Shaping an antibody Fv against a ParB/Sulfiredoxin domain-containing protein

The surface this antibody covers runs from the target's N-terminus, across neighboring strands and loops, to a patch of helices. The target is a ParB/Sulfiredoxin domain-containing protein from Mycoplasmatota. All structures and binding outcomes here are computational predictions, not measured results.

Target sequence: MKYKRYQININNIIPQQHYLSRDKYKSVEKSKLDLSDYGDIFVIEYKDKVFSVDGHHRLFYLYKNGVTQVNVVCELSDNEHKLYQILADESLELGLKSISDLENKFIDDYEEYKRLWIDKCQKILKEECN

Starting Fv: VH: EVKLEESGGGLVQPGGSMKLSCAASGFTDNIKLYDWVRQSPEKGLEWVAEINQFQPIRAIHYAESVKGRFTVSRDDSKSSVYLQMNSLRAEDTGIYYCSGSVFQYWGQGTLVTVSA VL: QVVLTQSPGIMSASPGEKVTITCSASSSDDEIYWFQQKPGTSPKLWIYSHTKRASGVPARFRGSGSGTSYSLTISRMEAEDAATYYCQQSGDDSITFGGGTKLEIK

Here is the predicted structure of the unmutated complex.
């Protein structure tokens, strides 16, 4: 697969994920994530914007700790992931601009988070398999 | 610091099977993408397979030379990646490296020898 | 199918000499990667996105090029730079390495 790496202002990354798990975020906080070595934040470029597709809890942690420039990994392969485009379009419809817009979107119950996020994504994937 | 360690290599006859393992340690829950790369004197570096897991999507890609014979898998609870190799051929001989995060991390390799 | 051709296959350079290693691709790409490998060790990511140095790579290394022609340049050869260098190009569903350039110190 083809990937590029670059640095981008955190306020210019639109979250494709619409909710955050309180439990997953607590796990990131307990890890004391290194602000200069936090692993890969995966993004796509779509409609001249940048959308995060993986690393949302780490991205929120970076935001809460005052990080303004984030190292990202962008997939450059032709879009084989219709799911990501659908979720990105939904983020635009919801008016999401950056990870900071998820501050009031934490779900405390992990099973409810899975239902709201995982089940939704599985439904969209099932519809695209045809 | 992320570290990758391959294991499971050895001597195998043509047509045989072998399973390689790659164990990751350090900040391993940040590694979403792994590649297997092999090296031989005759062919140099040769990409074998890639696996990623960006929830809910898992994408797996194979080199044409190994499609249908090799299967890559991962167990994130063990921070491990596996390469199941079936119907082995002499041309599969080489050092097999596990690499993570778009070739940022490399293990030390494990030798696979396919010889009668 | 992408084919990467590195040139030269082997070369020698004296300390302080400028070194240029080339990589020709059969298709255009601006995501050429370079790797350094010393005997008995695994490859190391050296240059990514054809111009950017990986962490810890000395500033004397410079990646350049465009289209189908790419180069790795060492402005002033040092003894520790003796190694084999590989270029790599990614496609949508495949990854290809060049044949390597062995760089020796005189």
């Amino acid at each position: 697969m083809k990937y590029k790496r670059y640095q981008i202002n955190i306020n210019n990354i639109i979250p494709q994920q619409h909710y955050l798990s309180r439990d997953k975020y607590k796990s990131v906080e307990k890890s004391k994530l290194d602000l200069s070595d936090y692993g890969d934040i995966f993004v796509i470029e779509y409609k001249d914007k940048v959308f995060s597709v993986d690393g949302h809890h780490r991205l929120f942690y970076l935001y809460k700790n005052g990080v303004t420039q984030v190292n990202v990994v962008c997939e450059l392969s032709d879009n084989e992931h219709k799911l990501y485009q659908i979720l990105a379009d939904e983020s635009l419809e919801l008016g999401l601009k950056s990870i900071s817009d998820l501050e009031n979107k934490f779900i405390d119950d992990y099973e409810e988070y899975k239902r709201l996020w995982i089940d939704k994504c599985q439904k969209i994937l099932k519809e695209e398999c045809n | 610091e992320v570290k990758l360690e391959e294991s499971g290599g050895g001597l195998v006859q043509p047509g045989g099977s072998m399973k390689l393992s790659c164990a990751a340690s350090g900040f391993t829950d940040n590694i979403k993408l792994y590649d297997w790369v092999r090296q031989s004197p005759e062919k140099g570096l040769e990409w074998v397979a890639e696996i990623n897991q960006f929830q809910p999507i898992r994408a797996i890609h194979y080199a044409e030379s190994v499609k249908g014979r090799f299967t890559v898998s991962r167990d994130d609870s063990k921070s491990s990646v596996y390469l199941q190799m079936n119907s082995l051929r002499a041309e599969d001989t080489g050092i097999y490296y596990c690499s993570g995060s778009v070739f940022q991390y490399w293990g030390q390799g494990t030798l696979v020898t396919v010889s009668a | 199918q992408v084919v990467l051709t590195q040139s030269p296959g082997i070369m020698s350079a004296s300390p302080g000499e400028k070194v240029t290693i080339t990589c020709s691709a059969s298709s255009s790409d601006d995501e050429i990667y370079w790797f350094q490998q010393k005997p008995g060790t695994s490859p190391k990511l050296w240059i990514y996105s054809h111009t950017k140095r990986a962490s810890g790579v000395p500033a004397r290394f410079r990646g350049s090029g465009s289209g189908t022609s790419y180069s790795l340049t060492i402005s002033r050869m040092e003894a520790e730079d003796a190694a084999t260098y590989y270029c790599q190009q990614s496609g949508d569903d495949s990854i290809t390495f060049g044949g390597g350039t062995k760089l020796e110190i005189k």

Binder residues are marked HC (heavy chain) or LC (light chain), and unmarked residues belong to the target. Numbering is sequential along each chain. Each mutant is compared with the parent sequence, the best design up to that point.

The first mutant has phenylalanine in place of HC Pro56, asparagine in place of HC Ser101 and methionine in place of LC Ser90: a probable improvement in predicted binding. In CDR-H2, the proline rests against Leu83 and Cys121, whereas the larger ring reaches Ile118, Cys121 and Gln122, plausibly covering more nonpolar helix surface. HC Asn101 trades a hydrogen bond to Asp40 for one to the Gly39 backbone and touches Phe42. LC Met90 adds Tyr3 to the serine's contact with Lys2. The mutations share the credit, and all three enter the parent sequence.

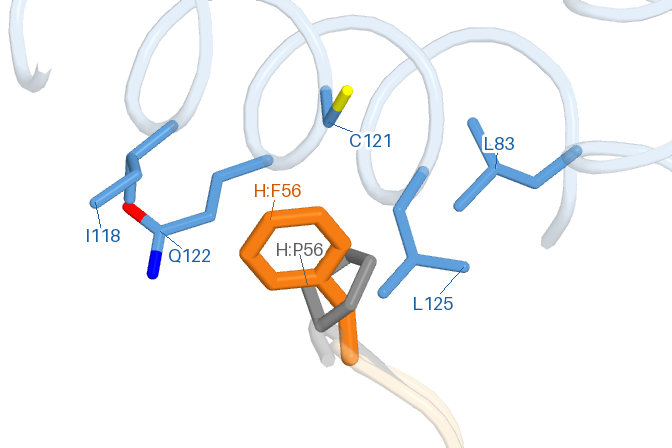
Phenylalanine in place of HC Pro56 near Leu83, Ile118, Cys121 and Gln122, with the old side chain gray, the new one orange and target residues blue. Dashes in these pictures mark polar contacts in a single prediction; a bond that most other predictions lack is treated as absent in the text.

A mutant carrying isoleucine in place of HC Lys32, valine in place of HC Leu33 and arginine in place of LC Ser49 is predicted to underperform the parent sequence. In CDR-H1, isoleucine still lies against Phe42 and Asp54 but cannot form the lysine's salt bridge to Asp54, a likely cost. The valine touches Phe42 as well as Tyr3, while the arginine replaces a hydrogen bond to the Arg5 backbone with contact between like-charged residues.

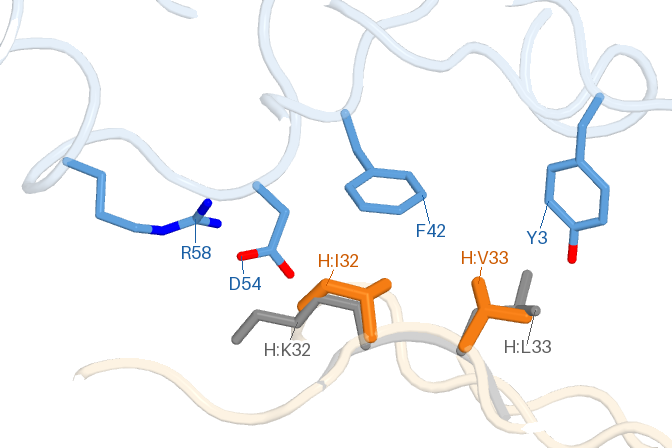
Isoleucine in place of HC Lys32 and valine in place of HC Leu33, near Tyr3, Phe42 and Asp54.

If we introduce tyrosine in place of HC Phe54 and lysine in place of LC Ser49, we expect much looser binding. The phenylalanine sits against Phe42, and the serine bonds to the Arg5 backbone. The mutant cannot be placed reliably on the target, so its contacts are unknown. A hydroxyl in a tight site or a positive charge beside Arg5 could be responsible.

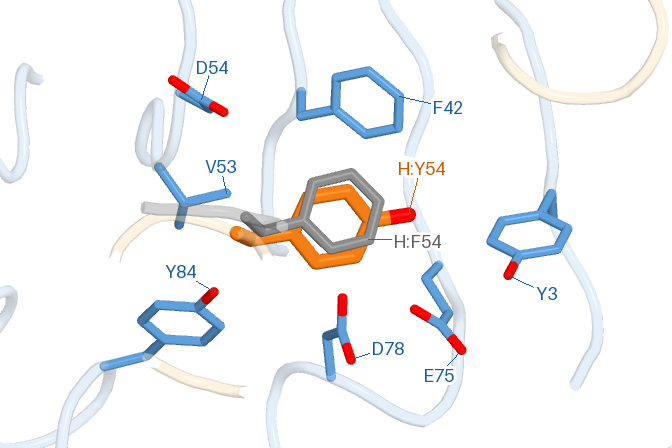
Tyrosine in place of HC Phe54, near Phe42, Val53 and Tyr84.

Threonine in place of HC Tyr105, with tyrosine in place of LC Asp93, greatly weakens predicted binding. The CDR-H3 tyrosine hydrogen-bonds to Asp37 and the Gly39 backbone, while the shorter threonine makes no lasting contact. LC Tyr93 finds a hydrogen bond to Asn79, but the salt bridge from HC Asp29 to Arg58 disappears, so the damage may be spread out.

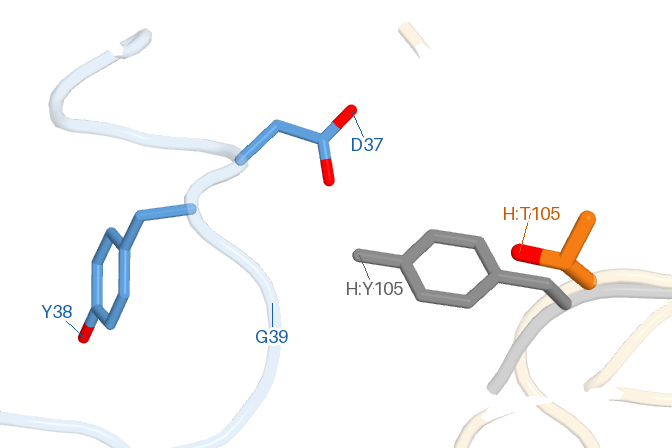
Threonine in place of HC Tyr105, near Asp37 and Gly39.

For histidine in place of HC Lys32 and leucine in place of HC Glu50, the predicted binding outlook is strongly negative. No dependable bound arrangement emerges. Histidine is shorter than lysine and mostly neutral, so it is a poor partner for Asp54, and leucine cannot supply the glutamate's hydrogen bond to Tyr3. Either loss could matter.

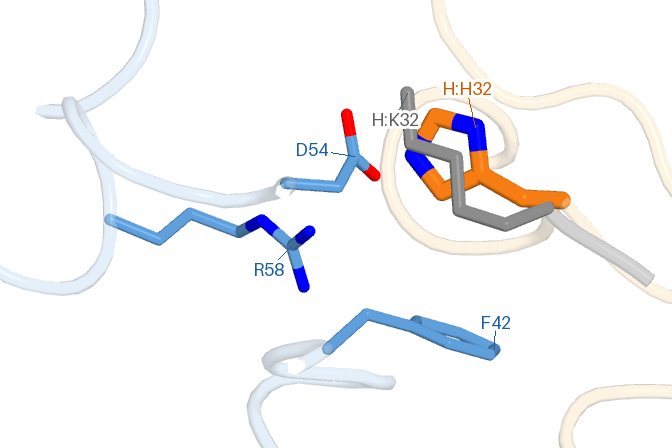
Histidine in place of HC Lys32, near Phe42, Asp54 and Arg58.

Giving the parent sequence asparagine in place of HC Gln104 and lysine in place of LC Glu31 sharply loosens its modelled grip. The shorter amide gives up a hydrogen bond to Asp37 and lies against Arg5 instead. The CDR-L1 glutamate touches Lys4, but its replacement makes no sustained contact, perhaps repelled by the basic N-terminal segment.

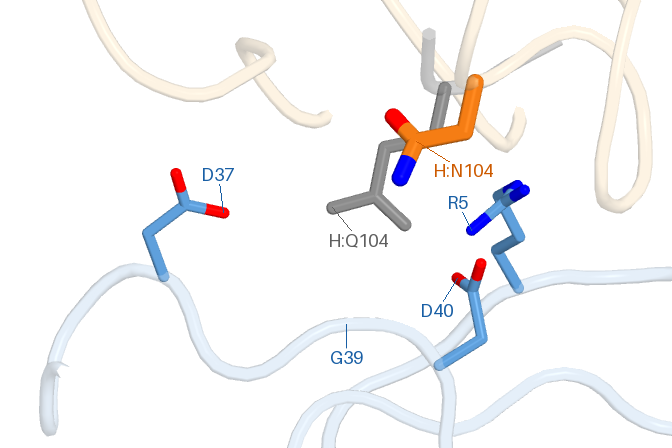
Asparagine in place of HC Gln104, near Arg5 and Asp37.

Next comes valine in place of HC Leu33 with tyrosine in place of LC Asp92: a probable gain in computed binding. The valine again touches both Tyr3 and Phe42, and HC Asn52 gains a hydrogen bond to Tyr3. In CDR-L3, the aspartate offers only a backbone bond to Met1, whereas the tyrosine lies across Lys2, Leu76 and Ser77. It also removes a negative charge near Asp78, which may help. Both mutations are kept, although HC Tyr105 loses its hydrogen bonds.

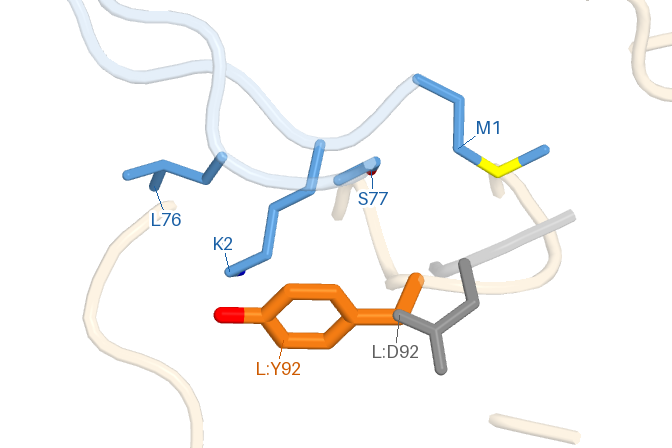
Tyrosine in place of LC Asp92, near Met1, Lys2, Leu76 and Ser77.

With isoleucine in place of HC Phe54 and threonine in place of LC His50, the binder is predicted to outperform the parent sequence. The isoleucine keeps the contact with Phe42, gives up Val53 and makes a backbone hydrogen bond to Tyr84, while neighboring HC Gln55 gains one to Asp54. A smaller side chain may let CDR-H2 settle closer. Neither residue at LC position 50 holds a contact, though an indirect effect remains possible. Both mutations carry forward.

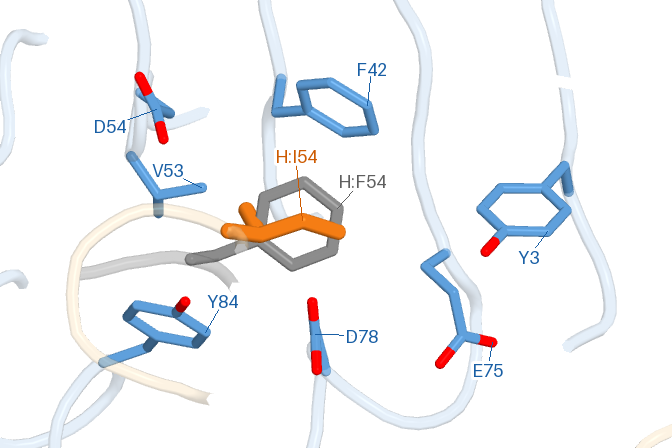
Isoleucine in place of HC Phe54, near Phe42, Val53, Asp54 and Tyr84.

If we put tryptophan in place of HC Val102 and isoleucine in place of HC Tyr105, the model gives far looser binding. The tryptophan extends the valine's contact with Tyr3 to Phe42 and Val73, yet CDR-H1 loses contacts with Leu33 and, through HC Asp29, with Arg58. HC Tyr105 by now only grazes Asp37, and isoleucine makes no firm contact, so the bulky tryptophan may be shifting the whole binder.

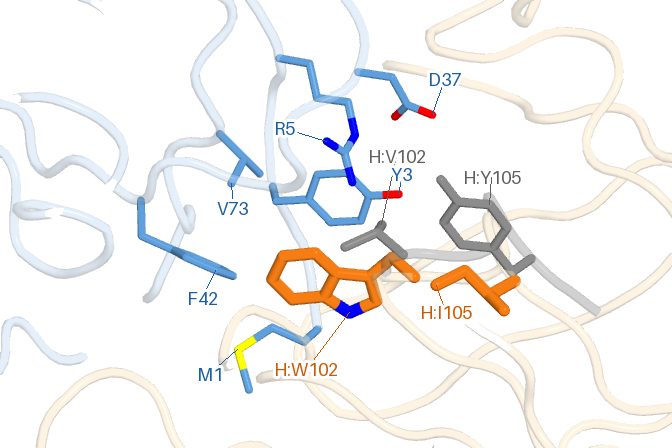
Tryptophan in place of HC Val102 and isoleucine in place of HC Tyr105, near Tyr3, Asp37, Phe42 and Val73.

Proline in place of LC Glu31, asparagine in place of LC Ser49 and serine in place of LC Gly91 together weaken predicted binding severely. All three original residues only brush the target. The asparagine and serine gain hydrogen bonds to the backbones of Arg5 and Met1, while the proline makes no lasting contact. These contacts do not explain the decline, although adding proline and removing glycine could each strain a loop.

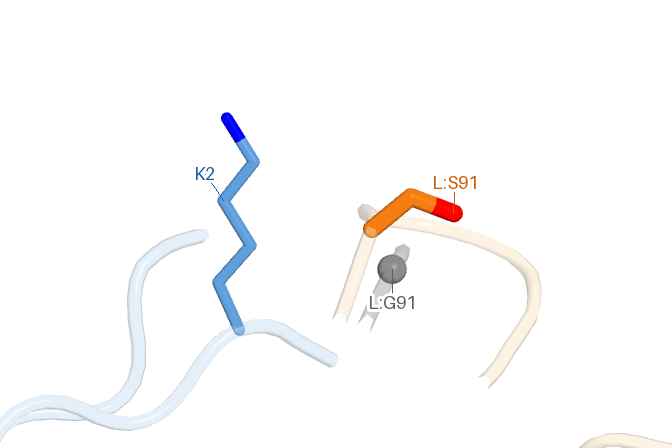
Serine in place of LC Gly91, near Lys2.

For leucine in place of HC Phe56 and glutamate in place of HC Tyr105, the modelled binding outlook is likely neutral. Leucine retains Cys121 and Gln122 but misses Leu83 and Ile118, and the glutamate forms no stable contact. A smaller hydrophobic residue apparently serves at HC position 56, and HC Tyr105 now seems dispensable. The parent sequence stays as it is.

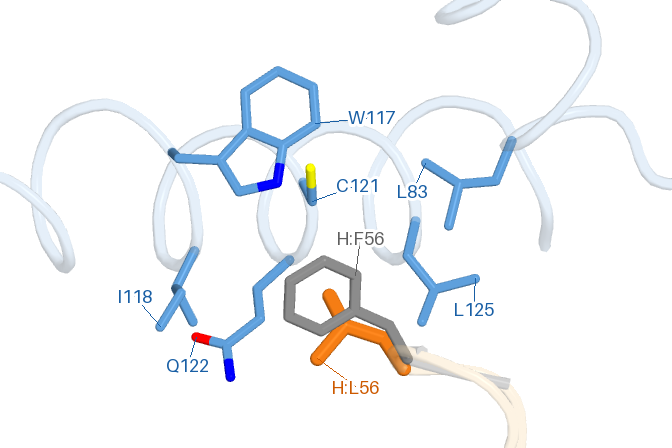
Leucine in place of HC Phe56, near Leu83, Ile118, Cys121 and Gln122.

Grafting on glutamate in place of LC Asp30 and histidine in place of LC Ser49 loosens the predicted grip. The longer acid reaches Lys2 and forms a salt bridge, while histidine, like serine, merely skims Arg5. HC Thr28 slips off Leu33, but the contacts offer no clear cause. An added salt bridge does not guarantee a gain.

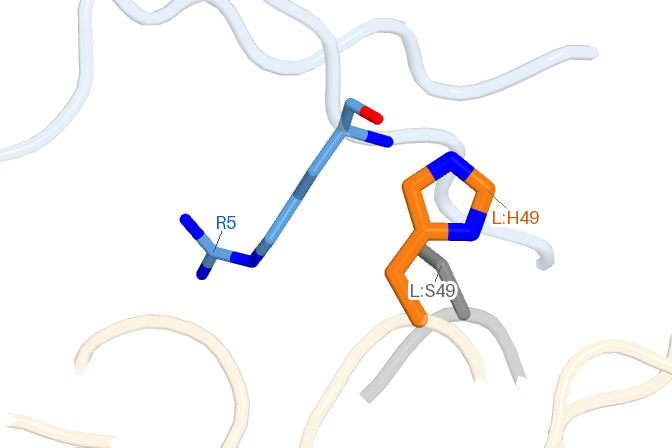
Histidine in place of LC Ser49, near Arg5.

Another mutant combines leucine in place of HC Phe56, tryptophan in place of LC Tyr33 and asparagine in place of LC Asp93: a probable impairment of predicted binding. The leucine again covers less of the helices. The tryptophan presses on Arg5, which the tyrosine only grazes, and LC position 93 remains at the fringe of Met1. Since the leucine is tolerated alongside HC Glu105, suspicion falls on the LC mutations or on the combination.

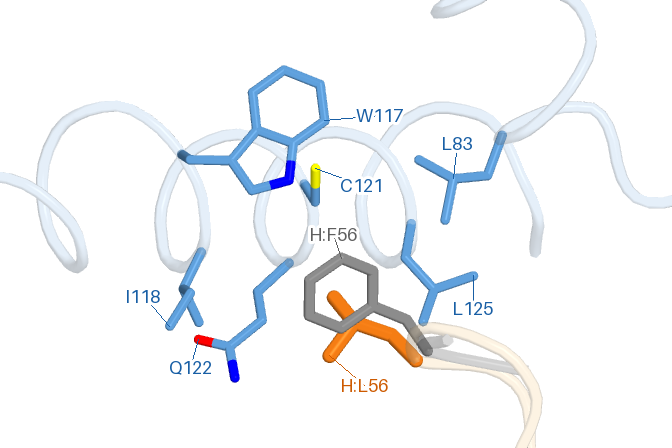
Leucine in place of HC Phe56, with Leu83, Ile118, Cys121, Gln122 and Leu125.

A binder with methionine in place of HC Thr28, tyrosine in place of HC Gln53 and asparagine in place of LC Gly91 falls short of the parent sequence in predicted binding. Methionine adds Val28 and Ser31 to the threonine's contact with Leu33, but the other new side chains gain nothing. HC Gln55 loses its bond to Asp54 and HC Ile57 leaves Leu125, suggesting that CDR-H2 is unsettled.

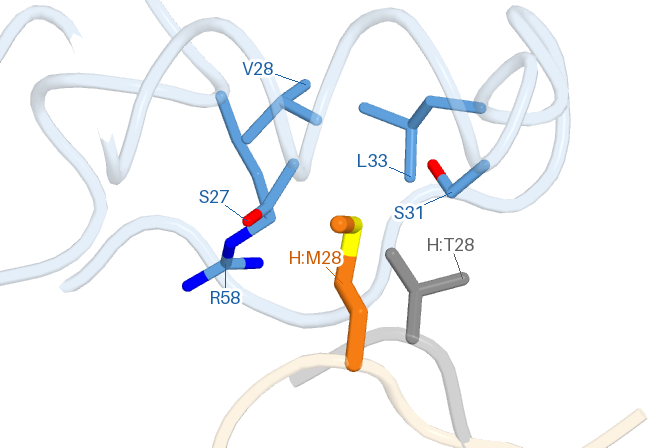
Methionine in place of HC Thr28, near Val28, Ser31 and Leu33.

If we introduce isoleucine in place of LC Tyr92 and arginine in place of LC Ser94, looser binding is expected. Isoleucine preserves the backbone bond to Met1 but loses Lys2, Leu76 and Ser77, while the arginine, like the serine, scarcely reaches Met1. The broad aromatic ring therefore seems to matter.

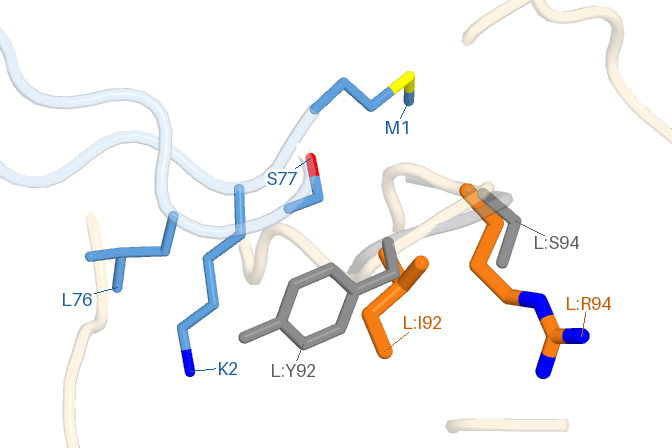
Isoleucine in place of LC Tyr92 and arginine in place of LC Ser94, near Met1, Lys2, Leu76 and Ser77.

The best design is thus the eighth mutant, predicted to bind far better than the starting Fv, with a confidently modelled interface. It carries HC Val33, Ile54, Phe56 and Asn101, and LC Thr50, Met90 and Tyr92.

Final Fv: VH: EVKLEESGGGLVQPGGSMKLSCAASGFTDNIKVYDWVRQSPEKGLEWVAEINQIQFIRAIHYAESVKGRFTVSRDDSKSSVYLQMNSLRAEDTGIYYCSGNVFQYWGQGTLVTVSA VL: QVVLTQSPGIMSASPGEKVTITCSASSSDDEIYWFQQKPGTSPKLWIYSTTKRASGVPARFRGSGSGTSYSLTISRMEAEDAATYYCQQMGYDSITFGGGTKLEIK

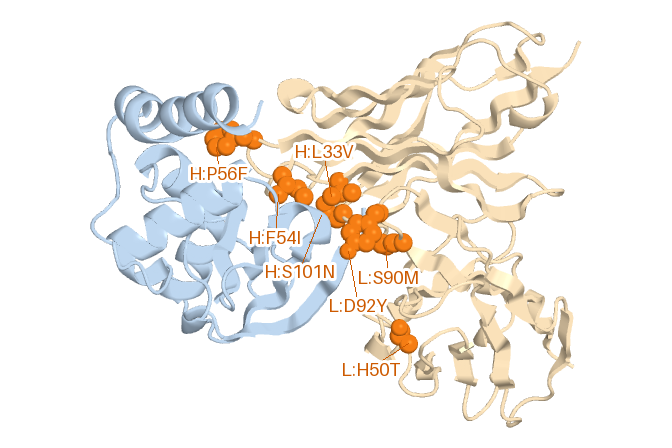
The final complex, with the target pale blue, the binder pale orange and side chains that differ from the start as orange spheres.

The predictions favor compact hydrophobic side chains around Tyr3 and Phe42, as in HC Val33, Ile54 and Val102, and larger ones at HC positions 56 and 57 against the helices bearing Leu83 and Cys121. At the N-terminus they favor methionine at LC position 90 and an aromatic ring at LC position 92. Polar partners complete the interface: HC Lys32 for Asp54, HC Asp29 for Arg58, and HC Glu50 and Asn52 for Tyr3.

They disfavor removing the charge of HC Lys32, adding bulk beside Phe42, placing positive charges near Lys4 and Arg5, and replacing LC Ser49 or LC Gly91. Because every mutant combines mutations, each preference is an inference about its likely share of the result.